The target is the phage tail collar domain-containing protein from Bacteria, and the binder is a nanobody of 125 residues; each chain is numbered sequentially from its first residue as shown.

Target sequence: MEAYIGTIQLFAGNYAPKDWAFCDGKLLNIRGNEAIFSIIGTQYGGDGHTTFALPNLPNVGDTRYIFCMVGIYPPRE

Starting nanobody: DVQLVESGGGLVNPGGSLRLSCAASGRTFSRSMLGWFRQAPGKEREFVVAIDKDGNTADAVSLEGRFTISRDNAKNTVYLQINSLRPEDTAVYYCASRLPGRRGDVDTAENYDYWGQGTLVTVSS

A model of the two together, with the target as the first chain:
Amino acid sequence: MEAYIGTIQLFAGNYAPKDWAFCDGKLLNIRGNEAIFSIIGTQYGGDGHTTFALPNLPNVGDTRYIFCMVGIYPPRE
Amino acid sequence: DVQLVESGGGLVNPGGSLRLSCAASGRTFSRSMLGWFRQAPGKEREFVVAIDKDGNTADAVSLEGRFTISRDNAKNTVYLQINSLRPEDTAVYYCASRLPGRRGDVDTAENYDYWGQGTLVTVSS
């Protein structure tokens, strides 16, 4: 089942699933990540010209937050 | 002009750790993105890690988080912590800086404005 790009959920595994990334505040180039950038902008960091950042969310016990990098583009309306 | 001087390289055993430093001159350090690249013998220079002015970092996925960048704006210094060293980590490590307003991908060497002369890290086999 595909998720919307930008979906965040807790995950109990030790590695992020394919097409997901841990919410560790990673800096990303806008080039090649335009869909994600259009959804979250720079609200979590980056300069908004070349870069933006993923959310940086603390672990919940032994679980970690994951961010959907590839999936369904969320509709505005 | 910005000058960058790396230090801390040397010979280390596999599994060891090493911390490299890069001292920067000039007035723009606190506003600049800083990065580390490396070049192994016979290979092209490759991206390792970078850190922006606010402390956000990017790293090469292939290096699996063994490389950590940090910065100290009060000392105009950027650091590279290398853990779990392997023989394939043997390379000359270069510090690079990217002036404010520079465009282009952060993992591409051509998008960095100033470079140090490098420091050699040798991991015994």

Every structure and every outcome described here was computed, and none was measured in the laboratory.

The first mutant carried a single mutation in CDR3, arginine 103 to serine. No contact could be assigned to Arg103, because the model did not place the parent on the target with any confidence. The mutation was predicted to be tolerated, ranking level with the parent, which was kept. Ser103 had no reliable placement either. Swapping a long, positively charged side chain for a small polar one made little difference, which suggests that the charge was not needed here.

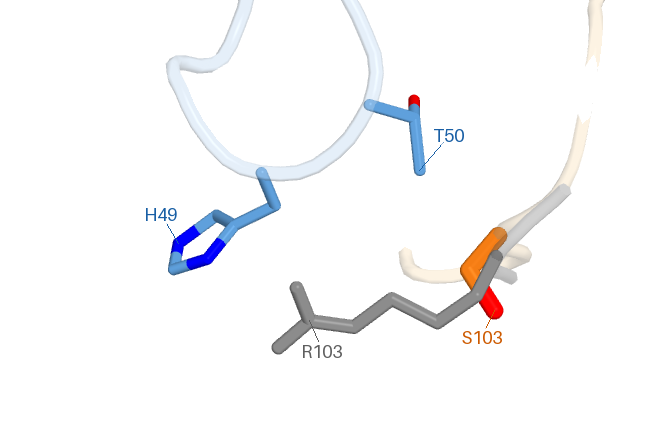
Close-up of arginine 103 to serine, with the old side chain in gray, the new one in orange and target residues His49 and Thr50 in blue. In every panel, a dashed line is a polar contact in that particular model; the text counts only contacts that most of the models share.

The next mutant combined threonine 57 to leucine in CDR2 with arginine 98 to proline and arginine 103 to proline in CDR3. None of the three original residues had a dependable contact. The combination ranked lower than the parent, which stayed in place, and the new residues were no better defined. Proline restricts the backbone, and two of them in one loop may have disturbed its shape, but the three effects cannot be separated.

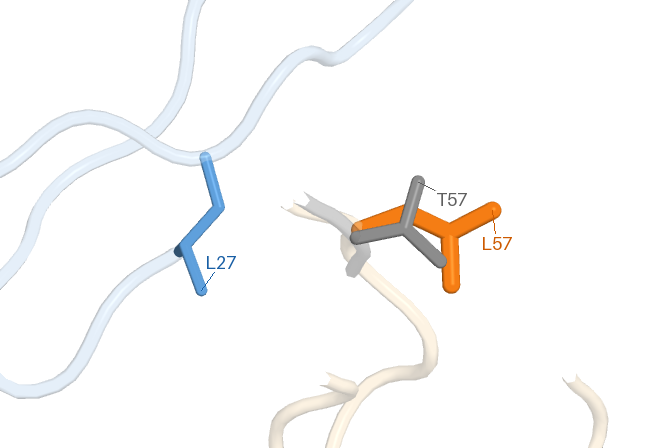
Close-up of threonine 57 to leucine, with target residue Leu27 drawn.

Aspartate 105 to asparagine, in CDR3, came next. The parent's Asp105 could not be matched to a target partner. The mutation was predicted to be damaging, and the parent was retained. Asn105 lacked a trustworthy pose too. Asparagine is close to aspartate in size but carries no charge, so the lost negative charge is the likeliest cause.

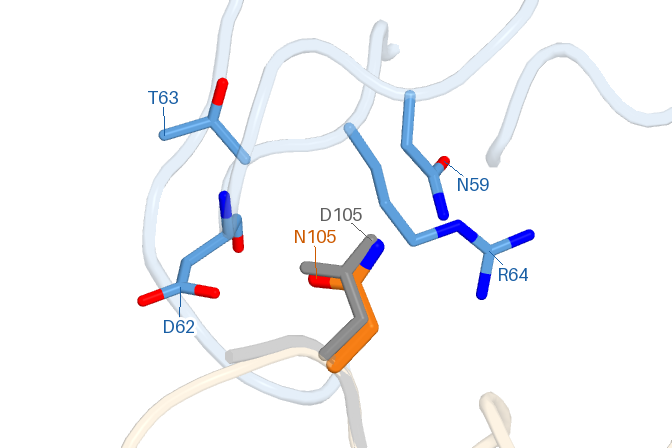
Close-up of aspartate 105 to asparagine, the old binder laid onto the new pose, with target residues Asn59, Asp62, Thr63 and Arg64.

Another triple mutant joined aspartate 52 to tryptophan and threonine 57 to isoleucine, both in CDR2, with aspartate 105 to tyrosine in CDR3. The starting contacts were again undefined. This mutant ranked lower, so none of its mutations was carried forward, and its own pose was just as uncertain. It gave up two negative charges for bulky aromatic groups, which may have contributed, though no single mutation can be blamed.

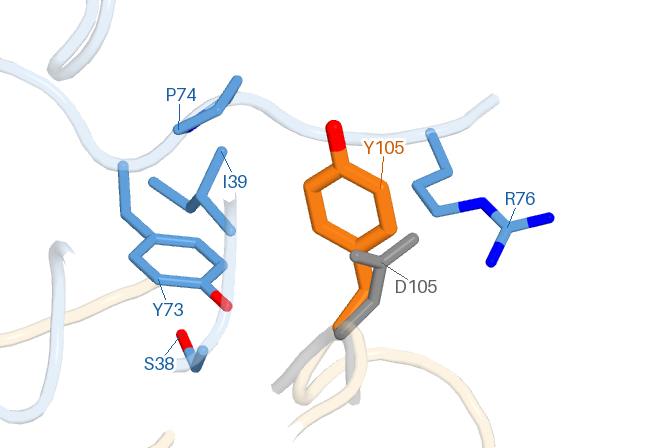
Close-up of aspartate 105 to tyrosine, the old binder laid onto the new pose, with target residues Ser38, Ile39, Tyr73, Pro74 and Arg76.

In CDR2, asparagine 56 to serine was examined alone. What Asn56 touched was unclear. The mutant fell below the parent in the ranking and was dropped; Ser56 showed no dependable contact. Both side chains are polar, but serine is shorter, so reduced reach is a plausible reason.

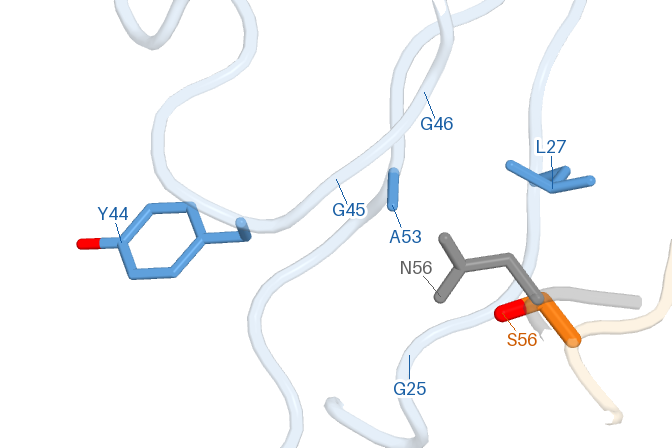
Close-up of asparagine 56 to serine, with target residues Gly25, Leu27, Tyr44, Gly45, Gly46 and Ala53.

Glycine 104 to methionine placed a large side chain in CDR3 where there had been none. Gly104 had no established role at the interface. The mutation was predicted to be damaging, and the parent carried on unchanged. Met104 was not confidently placed. The added bulk may not have suited the loop, although the contacts cannot confirm that.

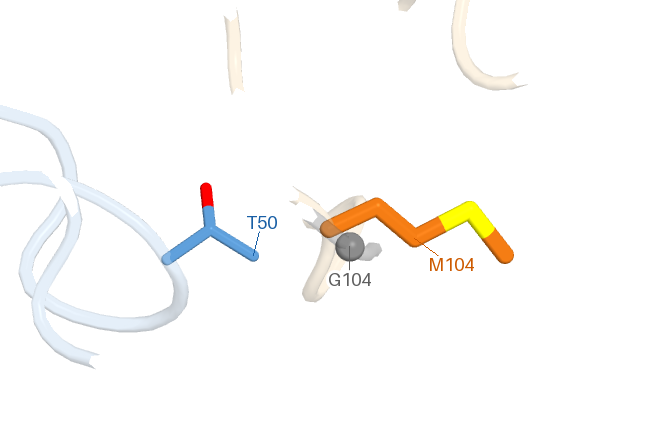
Close-up of glycine 104 to methionine, with target residue Thr50 drawn.

The following mutant replaced three aspartates: aspartate 59 to glycine in CDR2, and aspartate 105 to methionine and aspartate 107 to leucine in CDR3. No partners were known for any of them. The set ranked lower than the parent, which was kept, and gained no clear contacts. Three negative charges vanished together, a likely handicap, but their individual shares remain unknown.

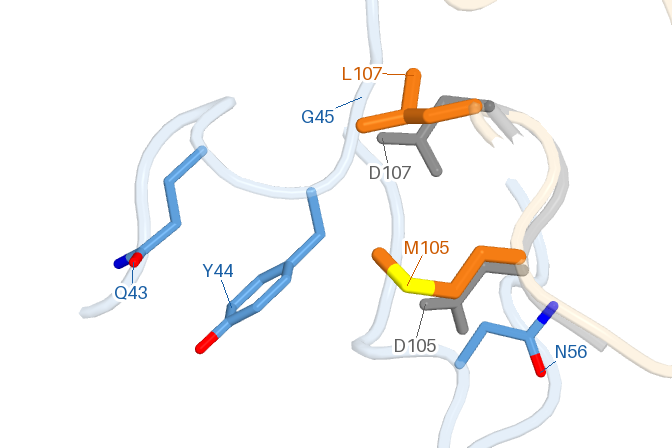
Close-up of aspartate 105 to methionine and aspartate 107 to leucine, the old binder laid onto the new pose, with target residues Gln43, Tyr44, Gly45 and Asn56.

Alanine 58 to proline changed a small CDR2 residue whose surroundings were unresolved. It ranked below the parent and was not kept. Pro58 had no reliable contacts to explain the result; proline's rigidity may have been unwelcome in this stretch.

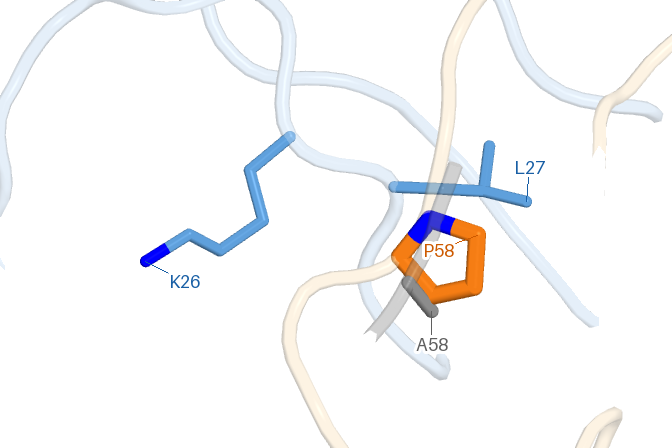
Close-up of alanine 58 to proline, with target residues Lys26 and Leu27.

Position 105 was then revisited with aspartate 105 to proline. Asp105 still had no assigned partner in the parent. The mutation was predicted to be damaging, leaving the parent as it was, and Pro105 was likewise poorly placed. Proline removes the negative charge, as asparagine did, so the result fits the same inference.

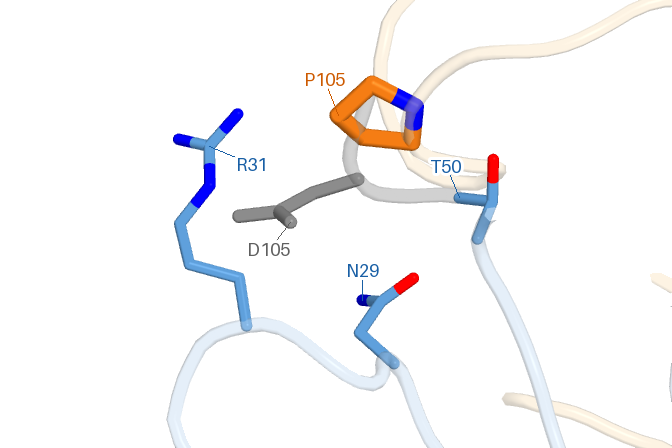
Close-up of aspartate 105 to proline, with target residues Asn29, Arg31 and Thr50.

In CDR1, methionine 33 to arginine exchanged a hydrophobic side chain for a positively charged one. Met33 had no confident contact beforehand. The mutant ranked lower, and the parent was retained. With Arg33 also lacking a dependable pose, the contacts leave the cause open.

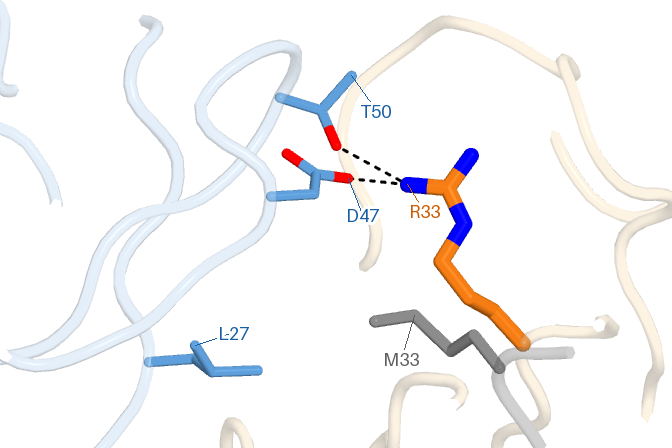
Close-up of methionine 33 to arginine, with target residues Leu27, Asp47 and Thr50.

Arginine 98 to asparagine altered the early part of CDR3. The model had given Arg98 no clear partner. The outcome was a lower rank, and the mutation was discarded. Asn98 had no defined contact. The change removed both length and positive charge, either of which might matter, perhaps within the nanobody itself.

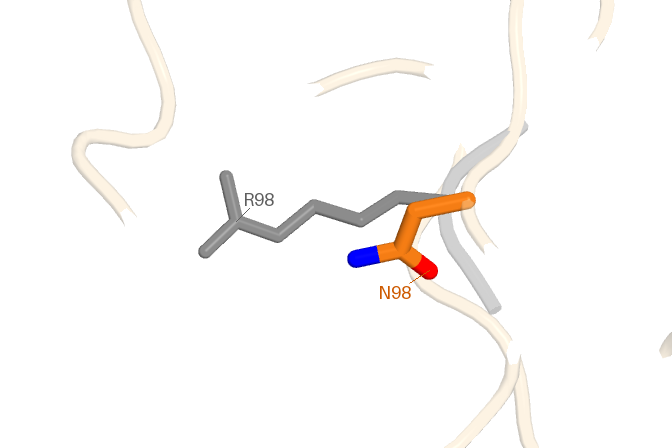
Close-up of arginine 98 to asparagine, the old binder laid onto the new pose, with no target residue close enough to be drawn.

The next mutant brought together leucine 34 to methionine in CDR1, asparagine 56 to lysine in CDR2 and arginine 103 to serine in CDR3. None of the original residues had a resolved contact. Together they were predicted to be advantageous, and the mutant became the new parent, carrying all three mutations. Contacts could now be read: Lys56 lay against the target's Leu27 and its side chain hydrogen-bonded to the backbone of Tyr44. Ser103 only grazed Thr50, and Met34 had no lasting contact with the target. Lysine's length and polar tip suit this pair of contacts, so it is the likeliest contributor, but the combination does not prove it.

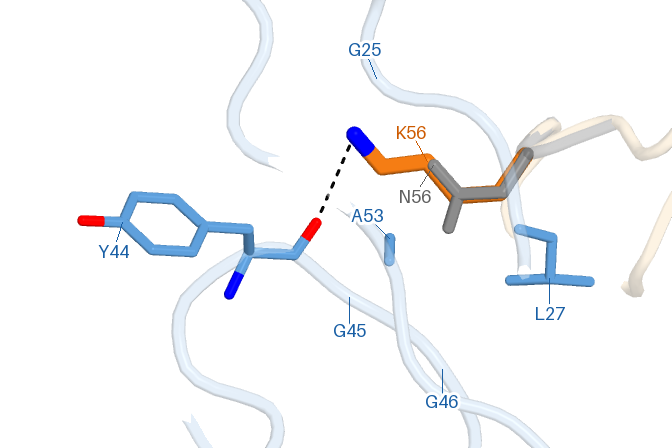
Close-up of asparagine 56 to lysine, with target residues Gly25, Leu27, Tyr44, Gly45, Gly46 and Ala53.

From this parent, one mutant combined lysine 56 to histidine in CDR2 with valine 106 to alanine and aspartate 107 to serine in CDR3. Lys56 made the contacts just described, Val106 hydrogen-bonded to the target's Asn29 through its backbone, and Asp107 also hydrogen-bonded to Asn29. The mutant ranked far lower, and the parent was kept. All three new residues lost a confident placement. Each replacement was smaller than the residue it displaced, so lost reach and contact may be to blame, but the damage cannot be divided among them.

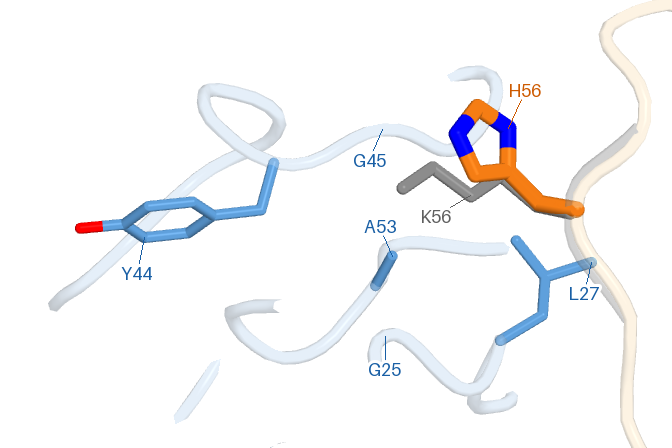
Close-up of lysine 56 to histidine, the mutant laid onto the earlier design's pose, with target residues Gly25, Leu27, Tyr44, Gly45 and Ala53.

Methionine 33 to leucine was a modest change in CDR1, from one hydrophobic side chain to another. Met33 made only marginal contact with Leu27 of the target. Even so, the mutation was predicted to be severely damaging, and Met33 was retained. Leu33 had no reliable pose. So slight a lost contact does not account for so large a drop.

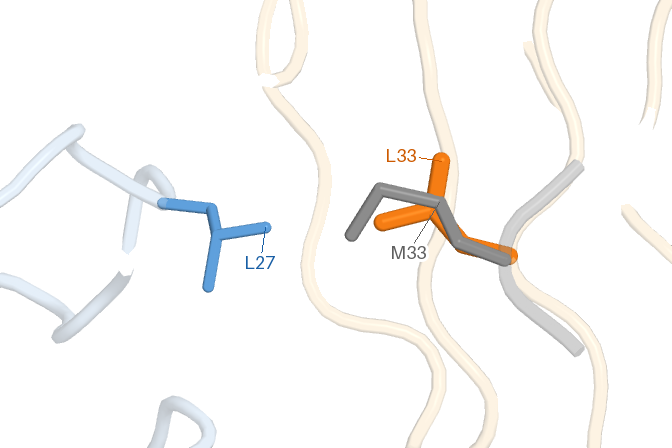
Close-up of methionine 33 to leucine, with target residue Leu27 drawn.

Aspartate 59 to serine tested a charged contact in CDR2. In the parent, Asp59 formed a salt bridge with the target's Lys26. The mutation was predicted to be tolerated, with a rank about equal to the parent's, and the parent kept its aspartate. Ser59 held no lasting contact, and the neighboring Thr57 lost its hydrogen bond to Lys26 as well. Serine has no charge with which to pair with lysine, yet the ranking barely registered the loss.

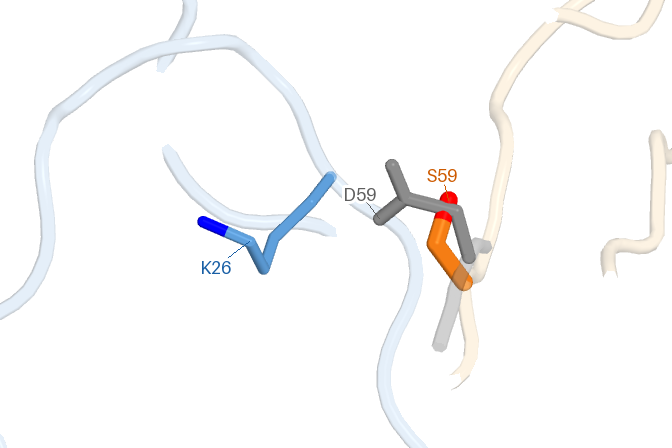
Close-up of aspartate 59 to serine, with target residue Lys26 drawn.

Valine 106 to isoleucine enlarged a hydrophobic side chain in CDR3. Val106 contributed a backbone hydrogen bond to the target's Asn29. The mutant ranked higher and became the parent, adding Ile106 to the three mutations already carried. The backbone hydrogen bond survived, while the residue now also made contact with Leu27 and Thr51. The extra hydrophobic bulk probably helped by covering more of this surface.

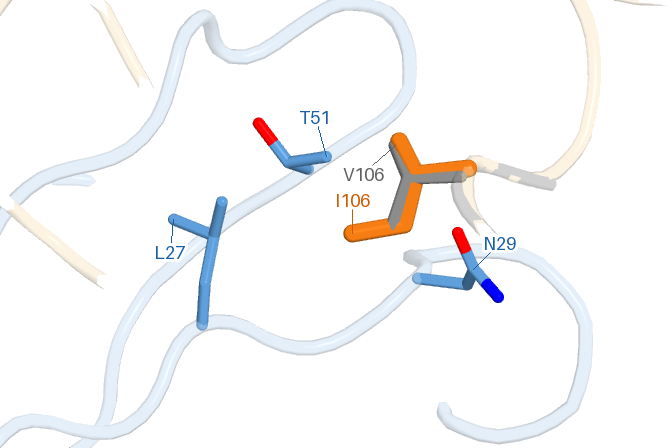
Close-up of valine 106 to isoleucine, with target residues Leu27, Asn29 and Thr51.

Alanine 58 to methionine returned to the middle of CDR2, where Ala58 rested against the target's Leu27. The mutation was predicted to be advantageous, and it joined the others in a new parent. Met58 kept the contact with Leu27 and extended it to Leu28. A longer hydrophobic side chain suits two neighboring leucines, which likely explains the gain.

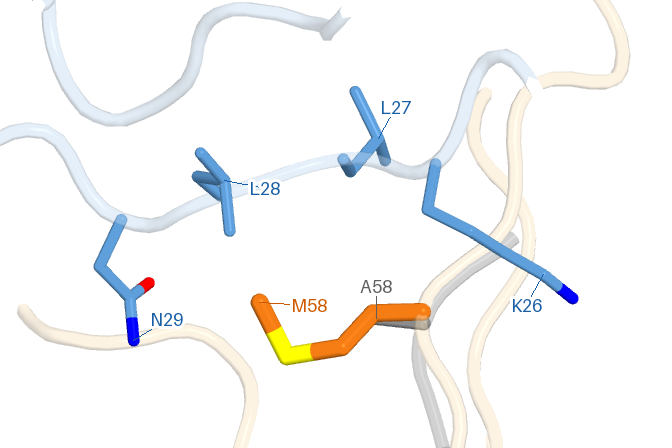
Close-up of alanine 58 to methionine, with target residues Lys26, Leu27, Leu28 and Asn29.

That last mutant was the best of the run. It carries Met34, Lys56, Met58, Ser103 and Ile106, and it ranked far higher than the starting nanobody, although confidence in its predicted interface is only moderate.

Best nanobody: DVQLVESGGGLVNPGGSLRLSCAASGRTFSRSMMGWFRQAPGKEREFVVAIDKDGKTMDAVSLEGRFTISRDNAKNTVYLQINSLRPEDTAVYYCASRLPGRSGDIDTAENYDYWGQGTLVTVSS

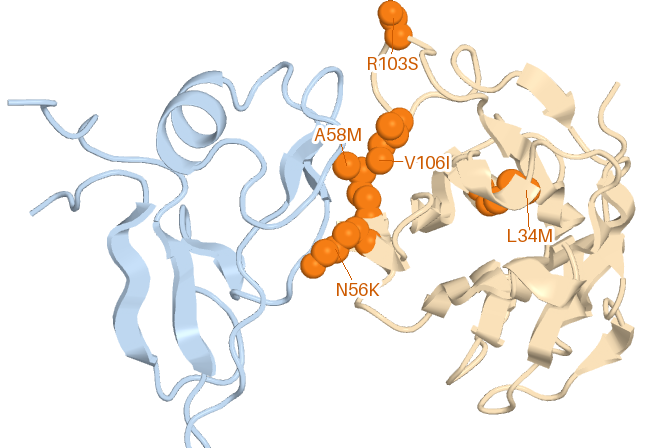
The whole final complex, with the target in pale blue, the binder in pale orange and the side chains that differ from the start as orange spheres.

The predictions favor a binder that covers the target's Leu27 and Leu28 with hydrophobic side chains and surrounds them with polar and acidic ones. Position 58 favors a long, flexible hydrophobic residue such as methionine over alanine, and proline ranked lower there. Position 106 favors isoleucine over valine; alanine appeared only in a combination that fared much worse.

Position 56 seems to want a long side chain that can reach both Leu27 and the backbone of Tyr44. Lysine does this, whereas serine ranked lower than the original asparagine, though lysine and histidine were each tested only alongside other mutations.

Around the leucines, the target offers Lys26 and Arg31, both positively charged. Asp105 is best left alone: in the final model it pairs with Arg31 and lies against Asn29, and every uncharged replacement ranked lower, two of them as single mutations. Asp59 pairs with Lys26 but looks more replaceable, since serine was tolerated. Asp107 hydrogen-bonds to Asn29, and Asp52 touches Leu27. Thr57 bonds with Lys26 and, backbone to backbone, with Leu27. These three were changed only in combinations that ranked lower, so keeping them is the cautious choice rather than a proven need.

Some positions matter for reasons the contacts do not show. Met33 and Arg98 resisted each change made to them, and Gly104 did not accept methionine, while position 103 accepted serine readily. What the predictions advise against, then, is removing the negative charge at 105, putting proline at 58 or 105, and trimming the hydrophobic side chains that cover the leucines.